The target is a thioredoxin-dependent peroxiredoxin from Actinomycetes: MNQEVVRVATGDAAPDFSLANQNGEIRSLSSFSGQGLVAFFYPAAGSPGCSKEAVDFQDSLGKFEALGFTIVGISPDSVAKLKSFEESHDLAFDLLSDPDMVVHHLYGAFGEKSIYGRVYRGPLRSTIILDKAGKVLQSLYNVKATGHANMLLKRLGGAQ

The starting design is a 64-residue minibinder: VPHFDPAAASMDTPRDQRRARRELRRHLRALRRRGEEPSDAVLAFMIKHAHWFDDELFWAEVRQ

Structure prediction before any mutation:
């Protein structure tokens, strides 16, 4: 019955969360207060698309930080899988484990997809950008992994 | 049409995942060229493992 998911929109207060990172350390929304946050939801650590997306965010991490944003990745993978993912790609940002997809649902990063007209539901590759106060600046759903980090940098830098 | 057997496909290791992705891509490309769609069993496999197959990189290669 509780299959409905509501997307977040510009101006919304972001939902809070409490998730372990790849080192077992608990992170909440307040863990990132005082700076902007790029929260990217990805379906599976280690898949080709998710690896490309994470590496692209890592390659641009300094540029995001220069604009006042830090980065966090969120997926259903276990803490142990996320640690391996971090090590495999030399990632330097938090990877948060949401195994029950509760935070995915709170942020609207879960929904309908289709393959050959056959509809199913699952995690959606999504990016939610928050300001220093935890308000949504931008929400992007069903994004492509390729080129995504660069597109975001252009949007954030060009918004001046 | 190059065969893909979803009952025999393994997703246990990175090597198995790469093999399954490659074999599935070849199967779907051949079906598309013939104007055919995959079986229910192949579709169920793809949905079960959608995070490995349903991305723009995969579909670009199927369309070639």
């Amino acid at each position: 019955m509780n299959q409905e998911v509501v997307r977040v929109a510009t101006g919304d207060a972001a939902p809070d969360f409490s998730l372990a990172n790849q080192n077992g350390e608990i992170r909440s929304l307040s863990s990132f207060s005082g700076q902007g946050l790029v929260a990217f939801f990805y379906p599976a650590a280690g898949s080709p698309g998710c690896s490309k997306e994470a590496v692209d965010f890592q390659d641009s991490l300094g540029k995001f930080e220069a604009l006042g944003f830090t980065i966090v990745g969120i997926s259903p993978d276990s803490v142990a899988k996320l640690k391996s993912f971090e090590e495999s790609h030399d990632l330097a940002f938090d990877l948060l484990s949401d195994p029950d997809m509760v935070v995915h649902h709170l942020y609207g990063a879960f929904g309908e997809k289709s393959i050959y007209g056959r509809v199913y539901r699952g995690p959606l590759r999504s990016t939610i950008i928050l300001d220093k106060a935890g308000k949504v600046l931008q929400s992007l759903y069903n994004v492509k992994a390729t080129g995504h980090a660069n597109m975001l940098l252009k949007r954030l830098g060009g918004a001046q | 049409v190059p065969h893909f057997d979803p009952a025999a496909a393994s997703m246990d290791t990175p090597r198995d995942q790469r093999r399954a992705r490659r074999e599935l891509r070849r199967h779907l490309r051949a079906l598309r060229r013939r104007g055919e769609e995959p079986s229910d069993a192949v579709l169920a496999f793809m949905i079960k493992h959608a995070h490995w197959f349903d991305d723009e990189l995969f579909w670009a290669e199927v369309r070639q």

The binder spans three patches of the target. One consists of I115, R118 and Y120, which lie on strands, and Y116, in the loop between them. Another is the stretch from P43 to P48, which leads into a helix, and the third is a loop carrying K144, A145 and T146.

All structures and binding effects described here are computed, and none has been measured. Each step makes one substitution in the baseline, meaning the best design so far.

## Step 1: P38G

Binder P38 sits in a loop and rests against target Y116. What happens when it becomes glycine?

Result: P38G is predicted to diminish binding, and the model cannot place the binder with confidence. Glycine removes the proline ring and frees the backbone, which probably loosens the loop beside the tyrosine.

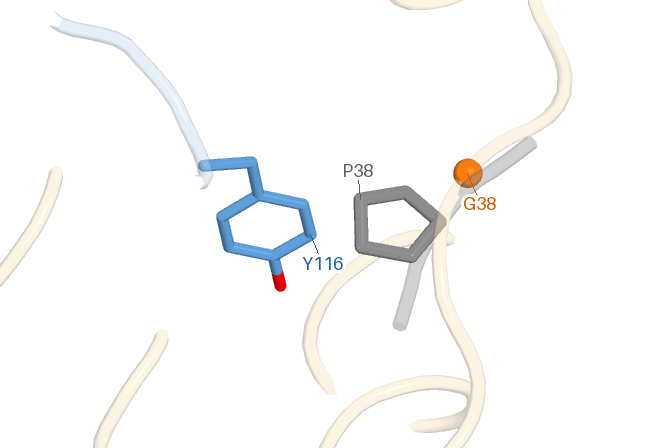
P38G near target Y116, with the old side chain in gray, the new one in orange and target residues in blue. Each close-up shows one of several predicted models, with close polar atoms joined by dashes; the discussion ignores those that don't recur across predictions.

## Step 2: I47E

In the binder's second helix, I47 lies against target R118 and Y120. Can glutamate take its place beside the arginine?

Result: This variant is less likely to bind, by the model, and its position on the target is uncertain. Any charge attraction apparently fails to repay the loss of nonpolar packing.

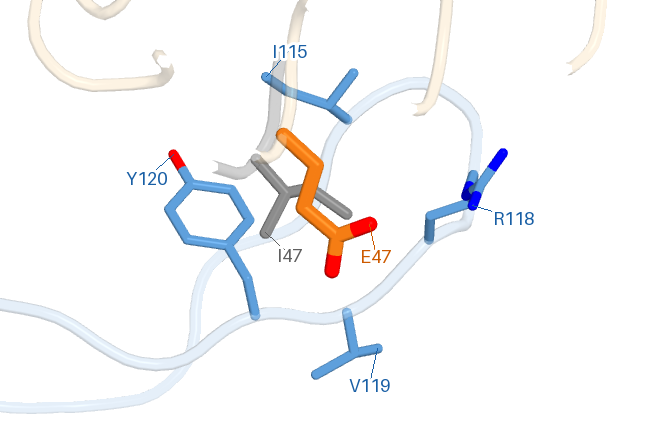
I47E with target I115, R118, V119 and Y120.

## Step 3: E36L

Binder E36 is a loop residue with no lasting contact to the target. Does leucine make a difference here?

Result: Predicted binding is about the same, so E36 stays. Leucine finds no steady partner either, suggesting that this position lies outside the working interface.

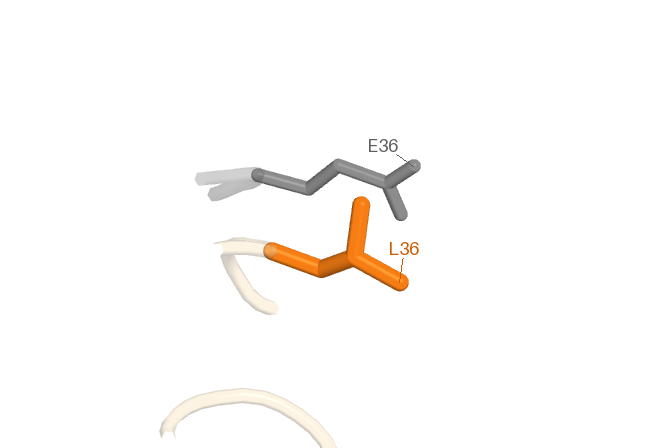
E36L, with no target residue close enough to show.

## Step 4: W52F

The binder's loop residue W52 covers target G46, S47 and P48. How does the smaller ring of phenylalanine compare?

Result: The model rates the two about equally, and W52 is kept. Phenylalanine touches only target S47, so the wider reach of tryptophan seems dispensable.

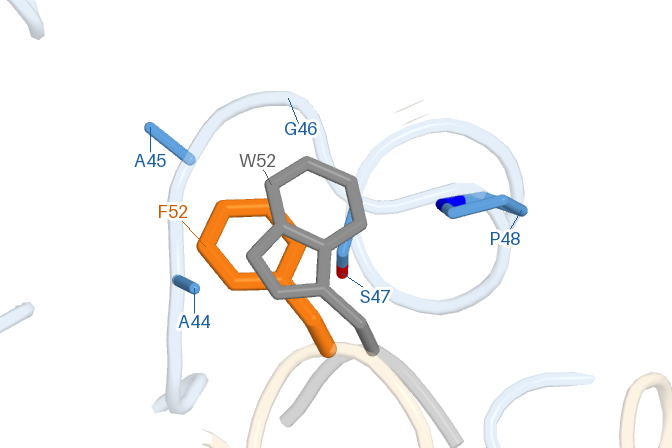
W52F beside target A44, A45, G46, S47 and P48.

## Step 5: A8E

A8, in a loop near the binder's N-terminus, makes no consistent target contact. What does a negative charge do there?

Result: A8E leaves predicted binding essentially unchanged and is not carried forward. The glutamate does not engage the target either, which probably explains the indifference.

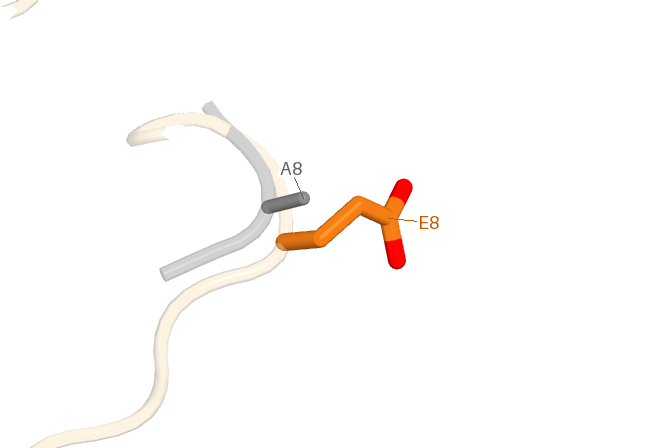
A8E, with no target residue within drawing range.

## Step 6: L57Y

L57, in the binder's third helix, only grazes target T146. What comes of a longer, hydroxyl-tipped tyrosine?

Result: The design is about as likely to bind as before, by the model, so L57 remains. Tyrosine reaches target K52 and T146 and hydrogen-bonds to the latter, but these added contacts bring no evident benefit.

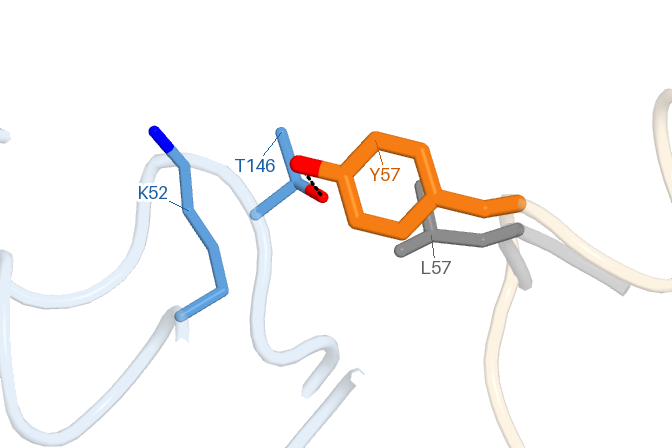
L57Y with target K52 and T146.

## Step 7: E37M

Binder E37 leans on target Y116 from a loop. How does methionine, similar in length but uncharged, fare?

Result: E37M is predicted to boost binding and joins the baseline. Methionine keeps the contact with target Y116, and its nonpolar chain plausibly suits an aromatic ring better than a carboxylate does. Elsewhere, binder M46 now meets target Y116, binder D54 packs against target Y120, and binder D55 hydrogen-bonds to the backbone of target G49.

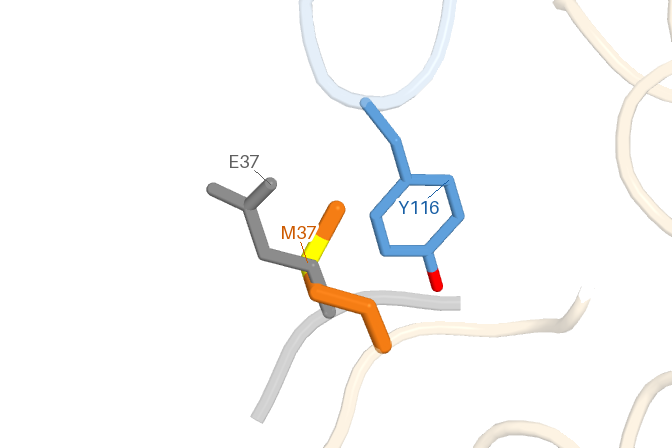
E37M next to target Y116.

## Step 8: L43D

From the binder's second helix, L43 presses against target Y116 and R118. What if it becomes aspartate?

Result: L43D is predicted to diminish binding sharply, and no reliable arrangement of the complex emerges. Aspartate is short, costly to bury and unfavorable within helices, any of which could outweigh an attraction to the arginine.

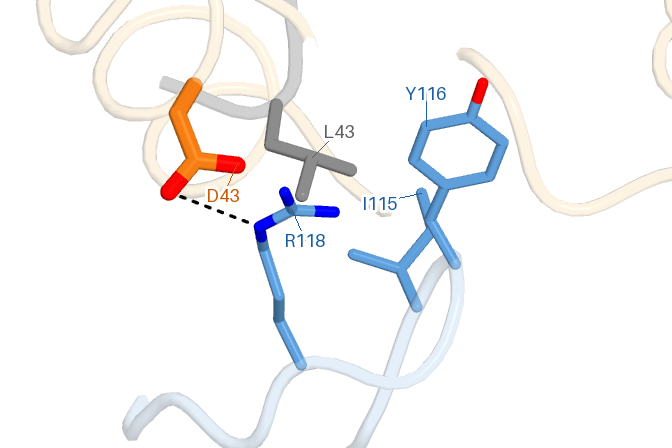
L43D with target I115, Y116 and R118.

## Step 9: L28F

L28, in the binder's first helix, also touches target Y116. How does phenylalanine do beside that ring?

Result: By the model, the variant is less likely to bind. Phenylalanine still meets target Y116, but binder L43 and M46 lose contact with it, and binder D55 loses its hydrogen bond to target G49. The larger ring may crowd its neighbors away.

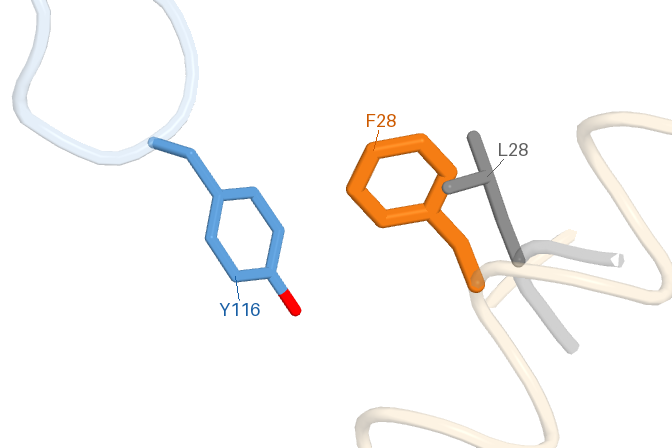
L28F beside target Y116.

## Step 10: W59M

W59, in the binder's third helix, lies across target I115 and Y116. What follows from trading it for a slimmer methionine?

Result: The design is more likely to bind, by the model, and W59M is carried forward with E37M. Methionine touches only target Y116, while binder I47 picks up target I115. A flexible side chain may let the surrounding nonpolar residues settle more comfortably.

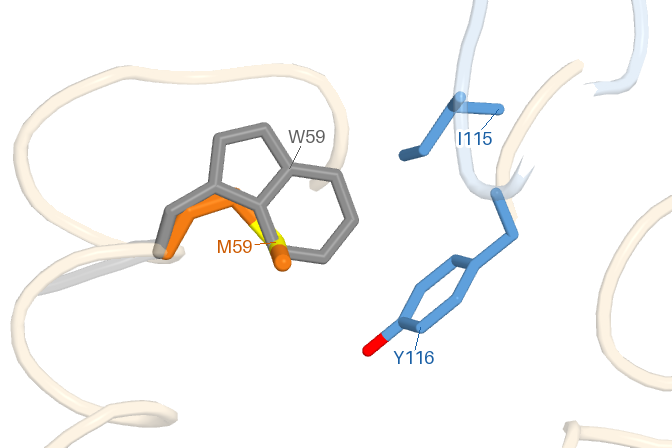
W59M with target I115 and Y116.

## Step 11: E56M

E56, in the binder's third helix, contacts target K144 and T146 and hydrogen-bonds to the A145 and T146 backbone and the T146 side chain. Can methionine stand in for this glutamate?

Result: E56M is predicted to diminish binding greatly. Methionine holds no steady contact, and the binder shifts. Its R21, H51 and W52 gain contacts with target P48, P43 and G46 respectively, while its D54 lets go of target I115 and Y120. The carboxylate appears to anchor the binder through hydrogen bonds that methionine cannot replace.

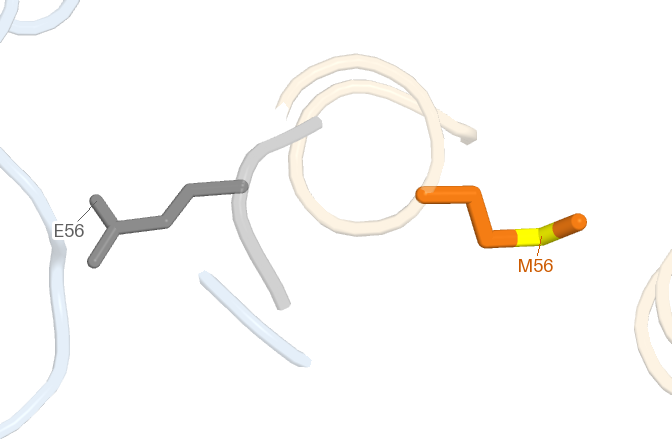
E56M, with the old binder laid onto the new pose and no target residue near enough to draw.

## Step 12: D54M

The binder's loop residue D54 sits against target I115 and Y120 and hydrogen-bonds to Y120. What does methionine do in this setting?

Result: The model makes this variant far less likely to bind. Methionine retains target I115 but loses Y120, and the bond from binder D55 to target G49 disappears. Either the lost polar contacts or the longer side chain could be responsible.

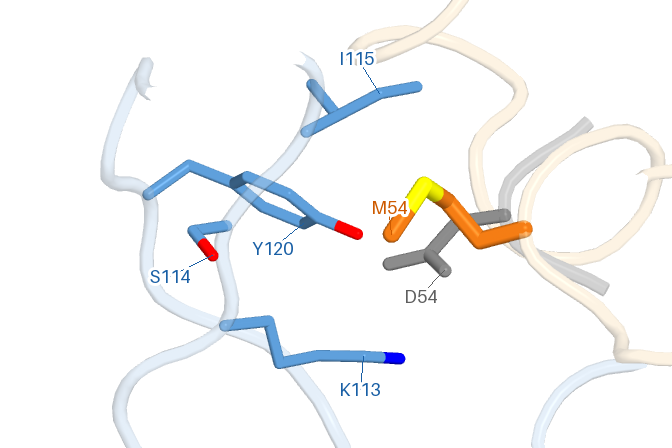
D54M with target K113, S114, I115 and Y120.

## Step 13: H51A

In the current baseline, the binder's loop residue H51 touches target A44 and S47. What happens when it is trimmed to alanine?

Result: H51A is predicted to boost binding and enters the baseline alongside E37M and W59M. Alanine nestles against target P43 and A44, suggesting that a methyl group fits this spot better than a ring. The gain comes even though binder D55 and L57 lose their contacts with target G49.

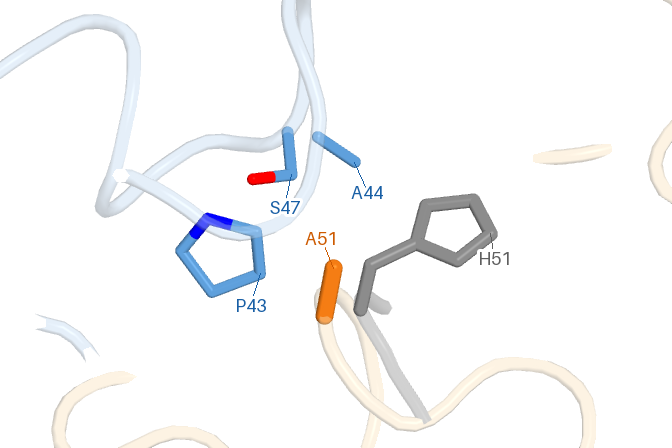
H51A beside target P43, A44 and S47.

## Step 14: E56D

Binder E56 now rests on target K144 and A145, still hydrogen-bonding to A145 and T146. Does shortening it to aspartate matter?

Result: Predicted binding hardly moves, and E56 stays. Aspartate makes the same contacts and hydrogen bonds. Meanwhile, binder D55 forms a salt bridge with target R125, binder R21 reaches target P48, and binder L57 trades target P48 for K52. Set beside E56M, this suggests that the carboxylate matters more than its exact reach.

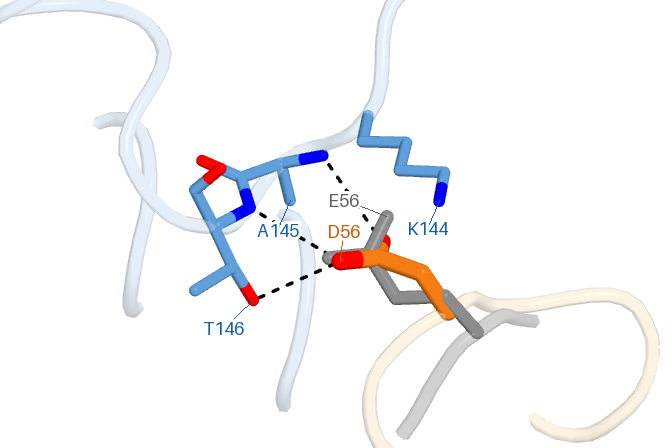
E56D with target K144, A145 and T146.

## Step 15: D54E

Binder D54 still contacts target I115 and Y120, with a hydrogen bond to the tyrosine. What if it keeps its charge but grows by one carbon?

Result: D54E is predicted to diminish binding. Glutamate keeps the target I115 contact and the Y120 hydrogen bond, and even adds a salt bridge to target K113, though it no longer packs against Y120. Since methionine also fares poorly here, extra length is a plausible cause.

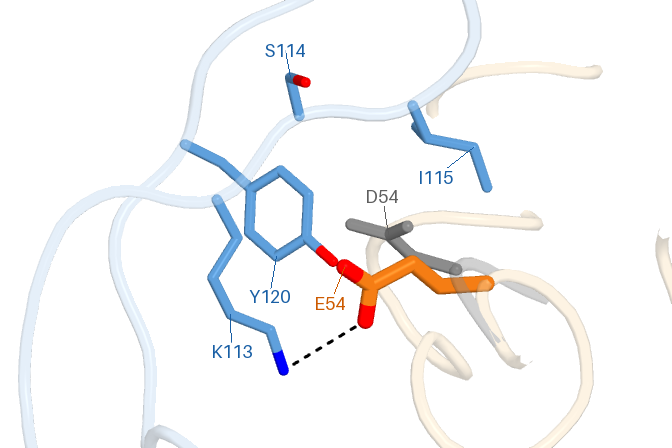
D54E beside target K113, S114, I115 and Y120.

## Step 16: L43E

In this baseline, binder L43 touches only target Y116, with R118 nearby. How does glutamate, longer and more at home in a helix than aspartate, perform?

Result: The variant is much less likely to bind, by the model. Glutamate forms a salt bridge with target R118 but gives up Y116. Both acids carry a heavy cost here, which points to a need for nonpolar packing.

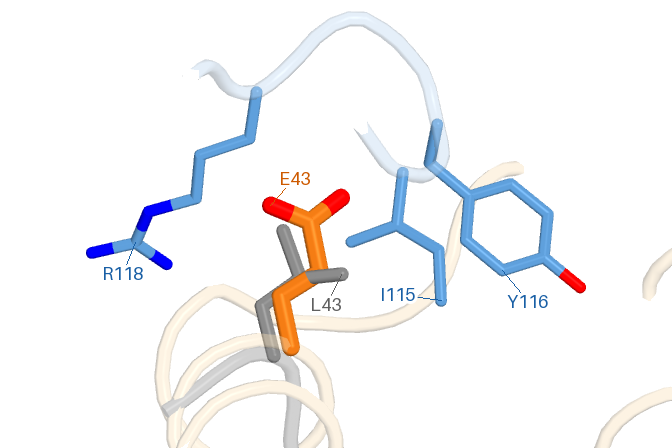
L43E with target I115, Y116 and R118.

## Step 17: A51L

Binder A51 lies against target P43 and A44. What is the effect of offering them the larger nonpolar surface of leucine?

Result: A51L is predicted to diminish binding severely, leaving the binder's placement in doubt. Alanine outranks both histidine and leucine, so space is probably tight, and branched leucine may be harder to accommodate than a flat ring.

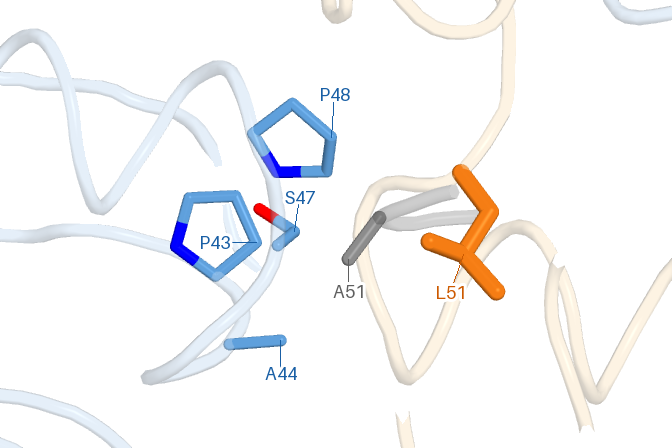
A51L near target P43, A44, S47 and P48.

## Step 18: D54A

Binder D54 lies against target I115 and Y120 and hydrogen-bonds to the latter. What happens when alanine removes its carboxylate?

Result: Predicted binding is about the same, so D54 is retained. Alanine touches only target I115. Binder R21 gains target P48 and binder M59 gains target I115, while binder L28 loses target Y116 and binder E56 loses its hydrogen bonds to target T146. The bond to target Y120 thus seems optional, and length better explains the trouble with methionine and glutamate.

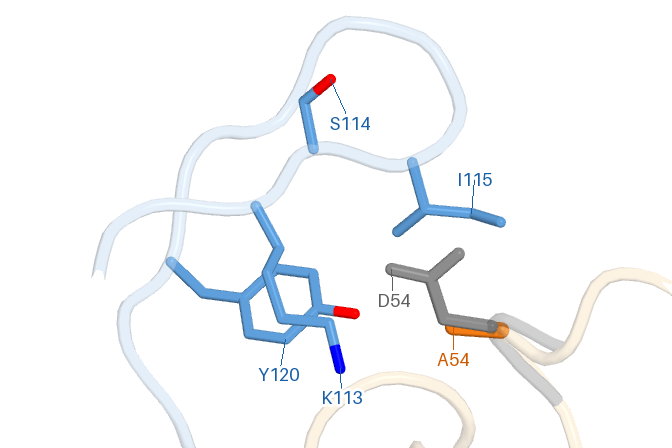
D54A with target K113, S114, I115 and Y120.

## The design and its interface

The best design overall carries E37M, H51A and W59M, and by the model it is far more likely to bind than the start, with a confidently predicted interface. Its sequence is: VPHFDPAAASMDTPRDQRRARRELRRHLRALRRRGEMPSDAVLAFMIKHAAWFDDELFMAEVRQ

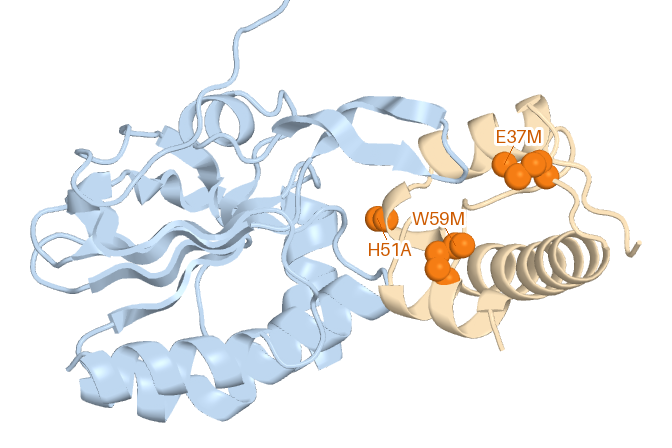
The whole final complex, with the target in pale blue, the binder in pale orange and the side chains changed by E37M, H51A and W59M as orange spheres.

The predictions favor a nonpolar cradle around target Y116, built from binder L28, M37, P38, L43, M46 and M59, with binder I47 extending it across target I115, R118 and Y120. Flexible methionine is preferred to glutamate at binder position 37 and to tryptophan at 59. Phenylalanine at 28, glycine at 38 and glutamate at 47 are disfavored, and acids at 43 strongly so, even when a salt bridge forms.

At the target's K144 to T146 loop, the model favors a carboxylate at binder position 56, from either glutamate or aspartate, to accept backbone hydrogen bonds. Against target P43 and A44 it favors a small alanine at binder position 51, while neighboring position 52 accepts tryptophan or phenylalanine. Binder position 54 does best with something short, whether aspartate or alanine. In these parts of the binder, the predictions argue against methionine at 56, bulk at 51 and extra length at 54.